# Designing a minibinder for a nitrite reductase subunit

The target is the nitrite reductase (NAD(P)H) small subunit from Alteromonadales.

Target sequence: MSTEQNWTDICHFNDLVDNSGVCALVKEQQVAIFKVLEKGQAHFYAISNWDPIGKANVLYRGLIGSVADKTVIISPLYKQRYCLTSGECLDDEARKVSVYDVRVEGDKVQLAVA

Starting binder: QGPFESLEDMKRFFLEAYEEQHKLHGFSYEYLIKDLEVVIEAFEDPEEIKVLKEVLEELKKKAQ

Structure prediction before any mutation:
Amino acid sequence: MSTEQNWTDICHFNDLVDNSGVCALVKEQQVAIFKVLEKGQAHFYAISNWDPIGKANVLYRGLIGSVADKTVIISPLYKQRYCLTSGECLDDEARKVSVYDVRVEGDKVQLAVA
Amino acid sequence: QGPFESLEDMKRFFLEAYEEQHKLHGFSYEYLIKDLEVVIEAFEDPEEIKVLKEVLEELKKKAQ
């Protein structure tokens, strides 16, 4: 698999609030980005902001949770749970959201969008 | 059954979400208007569509 990626600076890592999400528009894609504290360490996740069940760009407003060691986002509309690492909906196996690579480089949160 | 206790709660949710996207996340009102038009096309319930069109009119007023 190709390792070529286009990294976009989104924000300073301190601009993100612990256990919450923001959204960004990158290459015409609306991405929800979450900073999650897990065992005292910050982890970053990125998924599509579009809720395929609720039919709106609102996933960044969801609640962060944990189910059987999976970190999930709970949609603010119909409360479906999406796994932040796989994008799979725990409540509807026919549904999933796109997952994006996100990293901290220096003091910047960066998103990879093809 | 809808995800909101009332259509008024639905309207408030979308108004707050779009205002947050504009003020905190840097989305232009012009982009958000186009985004909401896509959302409206995806919705099926006439009463919910009517509410979303009210939100759309509020965004258009702010874009002036």

Every structure and binding effect described here is computed, and none has been measured.

## 1. A17S

Q: What happens when A17, in the binder's first helix, becomes serine?

A: A17S is predicted to diminish binding sharply. The backbone hydrogen bond to target Y60 survives, but alanine's close fit against target R61 gives way to a hydrogen bond. A nonpolar side chain may suit this spot better than a hydroxyl, which must shed water to enter.

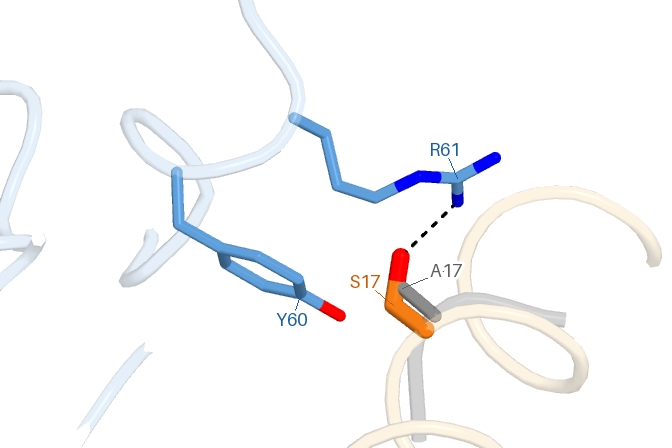
A17S beside target Y60 and R61, with the old side chain gray, the new one orange and target residues blue. These views use one predicted model apiece and draw its polar contacts as dashes; the text follows the consensus of the predictions, so the two can differ.

## 2. F4Y

Q: How does a tyrosine fare at binder position 4?

A: F4Y underperforms badly in silico. The original phenylalanine rests against target L77, whereas the variant cannot be placed reliably. The added hydroxyl may be too polar or bulky beside that leucine.

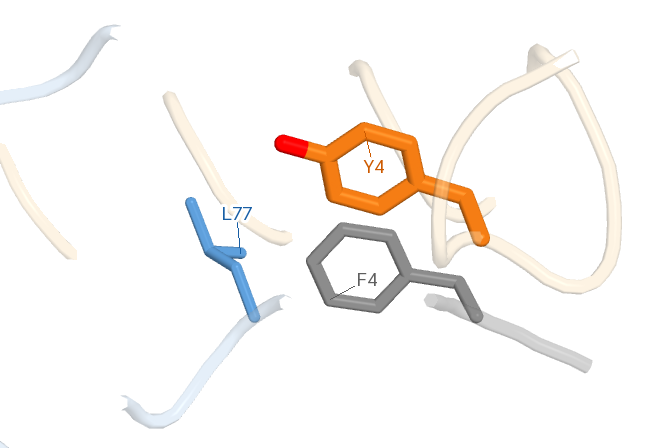
F4Y with target L77.

## 3. Q1H

Q: What does histidine do at the binder's N terminus?

A: Q1H comes out behind in the prediction. Glutamine only grazes target Y78, and histidine makes no lasting contact. So small a difference leaves the result largely unexplained.

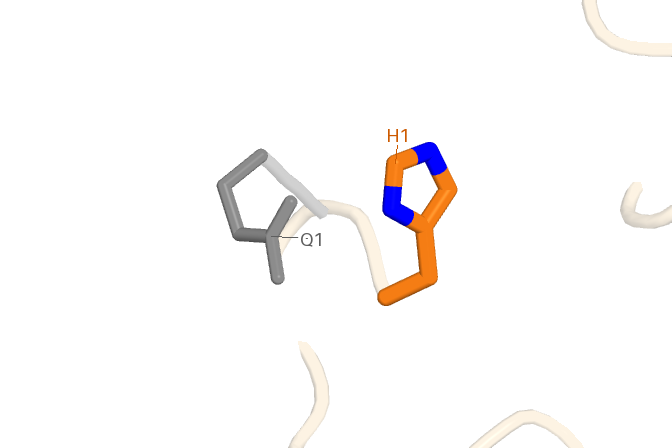
Q1H, with the old binder overlaid on the new pose and no target residue near enough to draw.

## 4. E20N

Q: What follows from putting asparagine at position 20 of the first helix?

A: The E20N variant is expected to be a much weaker binder. Glutamate lies against target Y60, hydrogen-bonds to it and forms a salt bridge with target R61. The variant has no dependable pose, plausibly because asparagine lacks both the reach and the negative charge.

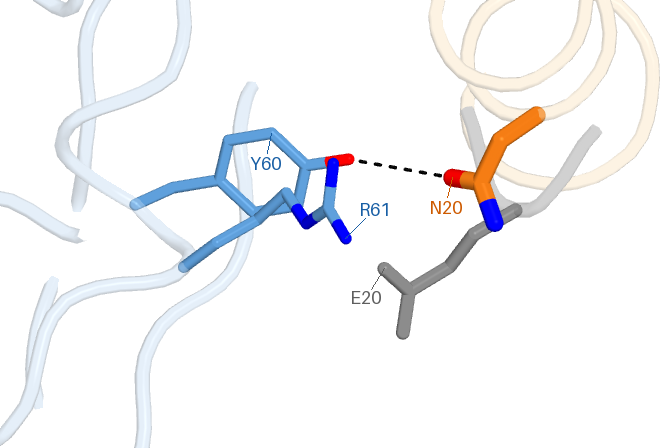
E20N with target Y60 and R61.

## 5. P3L, F14R and D35F

Q: How do P3L, F14R and D35F act together?

A: They fall far behind in the prediction. In the incumbent, still the starting design, P3 touches target L77 and Y78, F14 covers target A56, and D35 hydrogen-bonds to target N57. The variant's placement is uncertain. Adding charge at a nonpolar contact or removing a hydrogen-bonding group could each hurt, but the changes cannot be separated.

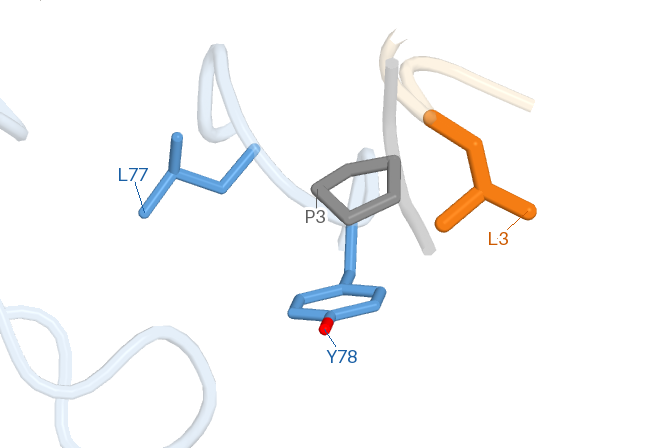
P3L near target L77 and Y78, with the variant overlaid on the earlier pose.

## 6. H25P

Q: What does proline do in the loop between the binder's helices?

A: H25P is predicted to boost binding and becomes the incumbent. Histidine leans on target V22, C23 and Y60, while proline merely brushes target L25. Binder Y31 gains close contact with target Q30, and binder D35 a hydrogen bond to it. Meanwhile, binder E20 loses its packing against target Y60, and binder Q21 its contacts with target C23 and N57. With such mixed shifts, one possible explanation is that proline stiffens the loop in a useful shape.

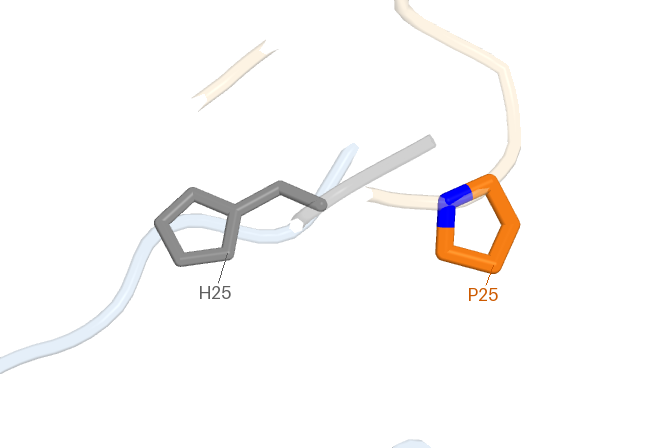
H25P, with the old binder overlaid on the new pose and no target residue near enough to draw.

## 7. Y31R

Q: What if Y31, in the binder's second helix, becomes arginine?

A: Y31R underperforms by a wide margin in silico. Tyrosine sits against target L25 and Q30 and hydrogen-bonds to the latter, while the variant finds no convincing position. Arginine can donate hydrogen bonds, but probably cannot replace the ring's nonpolar face.

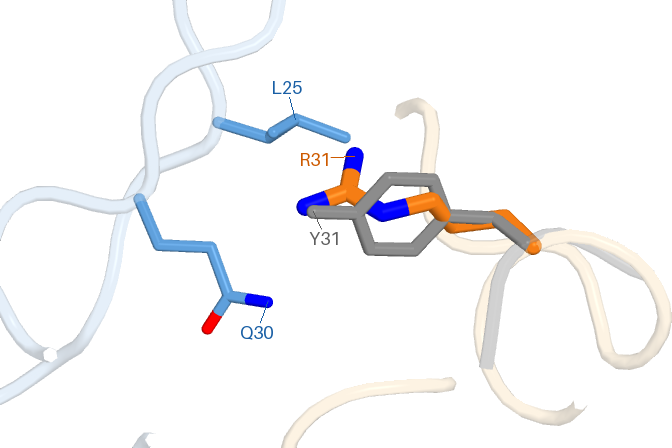
Y31R near target L25 and Q30, with the variant overlaid on the earlier pose.

## 8. A17V, L24I and F27L

Q: What comes of the nonpolar swaps A17V, L24I and F27L?

A: This variant is expected to be a weaker binder. Its V17 meets target V58 and R61 without the backbone bond to target Y60, and its I24 touches target A24 instead of C23. Its L27 retains target L25 and Q30 but misses target C23 and A24, which phenylalanine reaches. Binder Y31 and D35 also lose their hydrogen bonds to target Q30. Reduced coverage of this strand may matter, though no change is isolated.

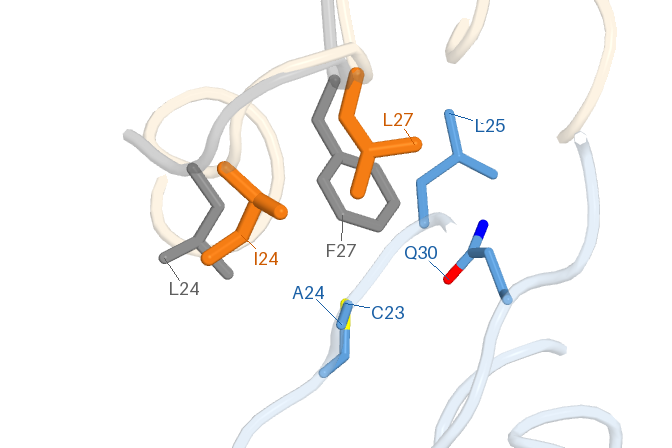
F27L and L24I with target C23, A24, L25 and Q30.

## 9. F27Y, D35Y and V39K

Q: Where do F27Y, D35Y and V39K leave the binder?

A: Together they are predicted to diminish binding greatly. In the incumbent, F27 spans target C23, A24, L25 and Q30, D35 hydrogen-bonds to target Q30 and N57, and V39 touches target A56. No trustworthy pose emerges for the variant. Extra bulk or misplaced polarity at any of these positions could be responsible.

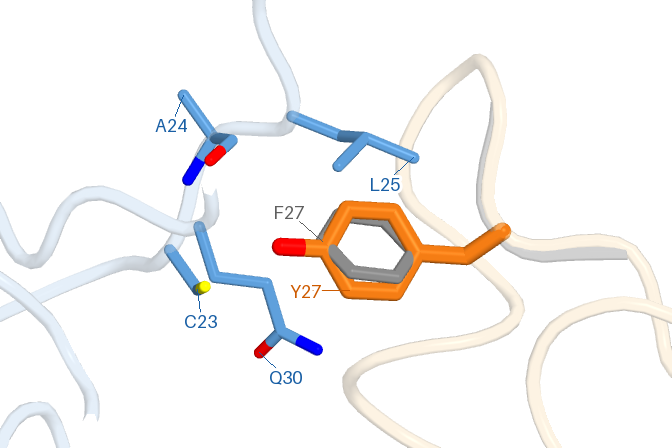
F27Y near target C23, A24, L25 and Q30, with the variant overlaid on the earlier pose.

## 10. P3F, A17D and G26L

Q: How does the combination of P3F, A17D and G26L compare?

A: It comes out far behind in the prediction. Binder F3 adds contact with target L77, and binder L26 settles against target L25. Binder D17 forms a salt bridge with target R61 but loses the backbone bond to target Y60. Binder E20 gives up its own bridge to that arginine, and binder F13 loses target R61 and P76. The aspartate may disrupt an established arrangement, although the other changes could contribute.

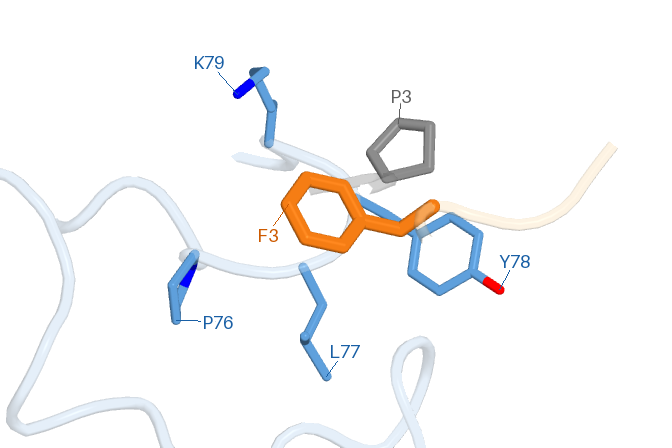
P3F with target P76, L77, Y78 and K79.

## 11. F13D

Q: What is the effect of aspartate at position 13 of the first helix?

A: F13D is expected to make a far weaker binder. Phenylalanine nestles among target V58, R61 and P76, and without it the complex is not modelled reliably. Despite the nearby arginine, this patch seems to need broad nonpolar cover more than a complementary charge.

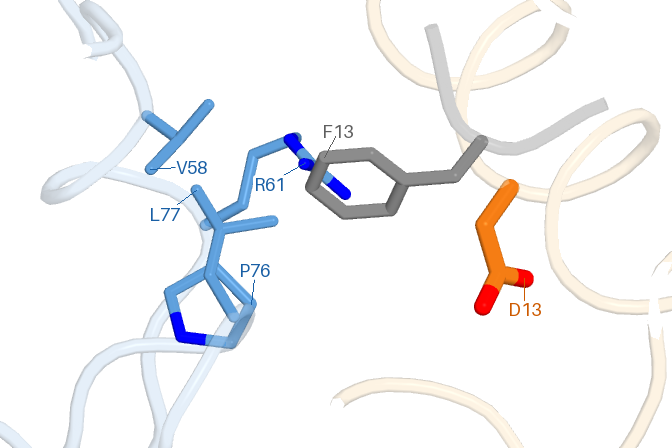
F13D with target V58, R61, P76 and L77.

## 12. A17V

Q: How does A17V fare alone?

A: It outperforms the incumbent in silico and takes its place, joining H25P. Alanine's backbone bond to target Y60 and fit against R61 become light contacts with target N57, Y60 and R61, while binder E20 regains its packing against target Y60. These contacts do not clearly explain the gain, but the serine and aspartate variants also fit a preference for a small nonpolar residue. Variant 8's setback therefore probably involves its other changes.

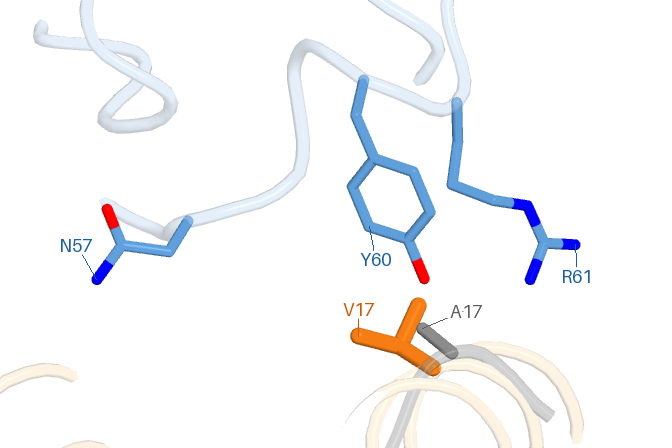
A17V with target N57, Y60 and R61.

## 13. G2S, L24A and F43Y

Q: What do G2S, L24A and F43Y do as a group?

A: They come out ahead in the prediction, and all are carried forward. Binder Y43 keeps phenylalanine's contact with target K55 and adds a hydrogen bond to the backbone of target G54. Binder A24 still touches target C23, binder S2 lacks glycine's faint contact with target Y78, and binder V17 gains a backbone bond to target Y60. The tyrosine hydroxyl is a plausible contributor, but is never tested alone.

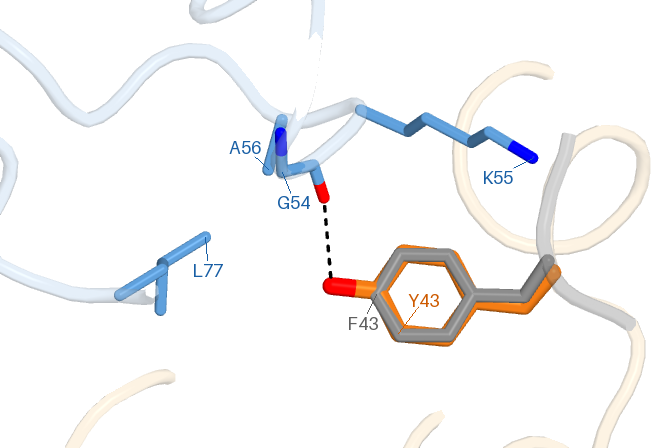
F43Y with target G54, K55, A56 and L77.

## 14. P25I, F27I and A42E

Q: What results from P25I, F27I and A42E?

A: The variant underperforms heavily in silico. Binder I25 touches target C23 but loses the backbone hydrogen bond to target L25 that proline makes in the incumbent. Binder I27 retains only target L25 from phenylalanine's broad footprint. Binder E42 keeps alanine's contact with target K55, adds a salt bridge to it and reaches target W50. The losses around the loop may outweigh those gains.

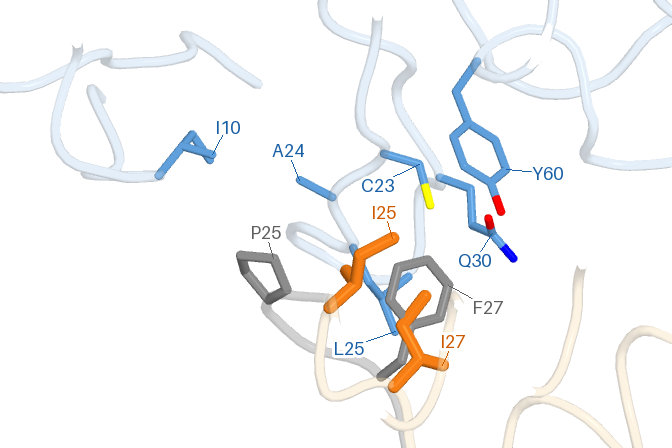
F27I and P25I with target I10, C23, A24, L25, Q30 and Y60.

## 15. Y31R

Q: How does Y31R behave in the current incumbent?

A: Again it is predicted to diminish binding severely. Tyrosine's packing against target L25 and Q30 and its hydrogen bond to Q30 give way to an unresolved pose. The repeat in a different background strengthens the case for the ring.

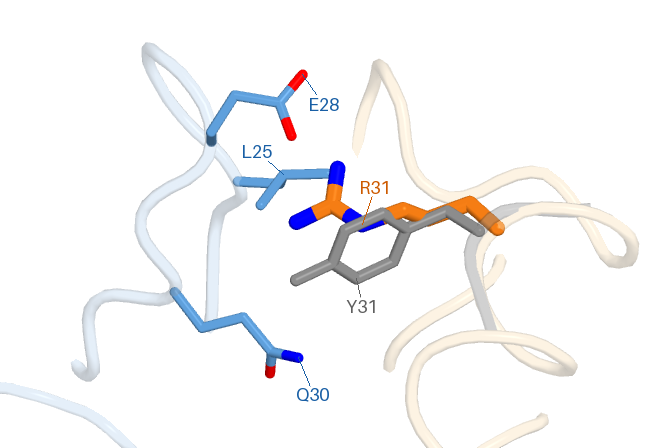
Y31R near target L25, E28 and Q30, with the variant overlaid on the earlier pose.

## 16. F27Q

Q: What happens with glutamine at binder position 27?

A: F27Q lands far behind in the prediction. Glutamine keeps target L25 but loses target C23, A24 and Q30. Binder A24 parts from target C23, and the hydrogen bonds from binder P25 and Y31 disappear. This isolated change suggests that phenylalanine both covers the strand and positions its neighbours.

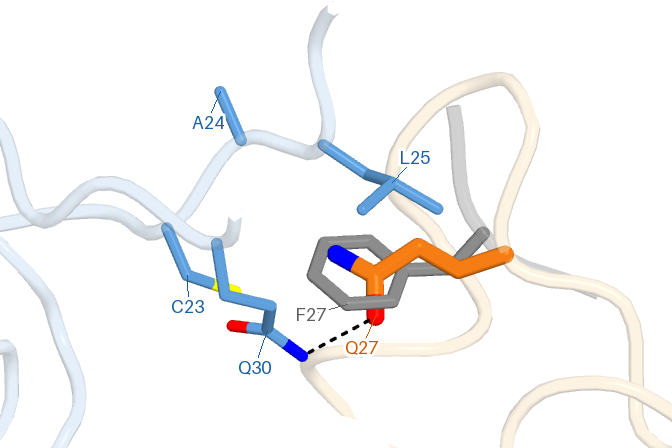
F27Q with target C23, A24, L25 and Q30.

## 17. E16D, E20R and E44Q

Q: What follows when E16D, E20R and E44Q are combined?

A: A much weaker binder is expected. The pose shifts, and the salt bridges from binder E16 and E20 to target R61 vanish. Binder D16 has no stable partner, binder R20 skims target V17 and S20 instead of holding target Y60, and binder position 44 trades a faint contact with target K55 for one with Y78. Repulsion between binder R20 and target R61 is a plausible cause, though not an isolated one.

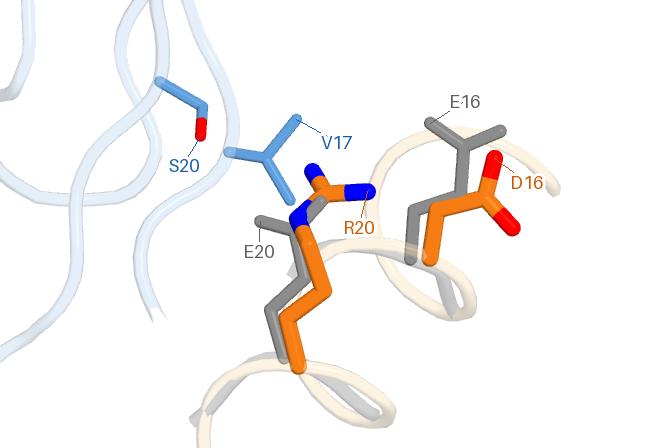
E20R and E16D with target V17 and S20, the old binder overlaid on the new pose.

## 18. E16A

Q: What does alanine do at position 16 of the first helix?

A: E16A is about level in the prediction, so the incumbent stays. The salt bridge to target R61 gives way to glancing contacts with target Y60 and R61. This bridge appears dispensable, in contrast to the interactions of binder E20.

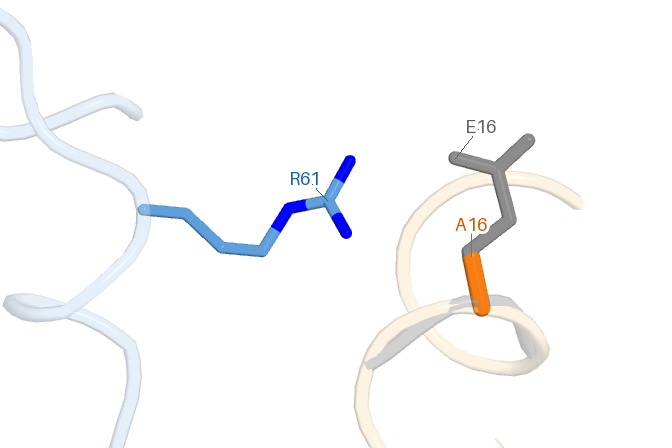
E16A with target R61.

## 19. F4M

Q: How does methionine fare at binder position 4?

A: F4M performs about the same in silico and is not adopted. Methionine only brushes target P76 and L77, but binder F14 now reaches target L77, perhaps compensating for phenylalanine's lost contact. Set beside F4Y, this suggests that being nonpolar matters more here than having a ring.

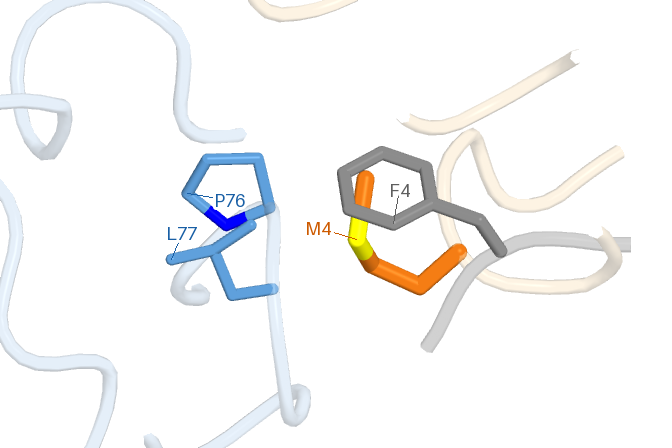
F4M with target P76 and L77.

## What the predictions favor

The best design overall is variant 13, carrying G2S, A17V, L24A, H25P and F43Y. It is expected to be a much stronger binder than the start, and its interface is modelled with confidence.

Final binder: QSPFESLEDMKRFFLEVYEEQHKAPGFSYEYLIKDLEVVIEAYEDPEEIKVLKEVLEELKKKAQ

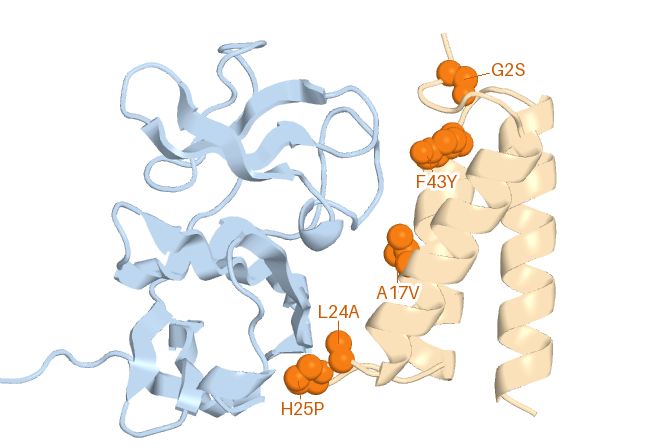
The final complex, with the target pale blue, the binder pale orange and side chains that differ from the start as orange spheres.

The predictions favor nonpolar cover on separate target patches. Binder F13 lies over target V58, R61, P76 and L77, with a nonpolar residue at binder position 4 alongside. Binder F27 and Y31 cover target C23, A24, L25 and Q30, with proline preferred to histidine at binder position 25.

Around target Y60 and R61, they favor valine at binder position 17 and a long acidic side chain at 20, while the charge at 16 is optional. Binder D35 near target Q30 and N57, and binder Y43 near target G54 and K55, supply hydrogen bonds whose individual worth is untested.

The predictions argue against polar replacements at binder positions 4, 13, 17 and 27, arginine at 31, and removing the acid at 20. A new salt bridge is no reason to give up a well-fitted nonpolar contact.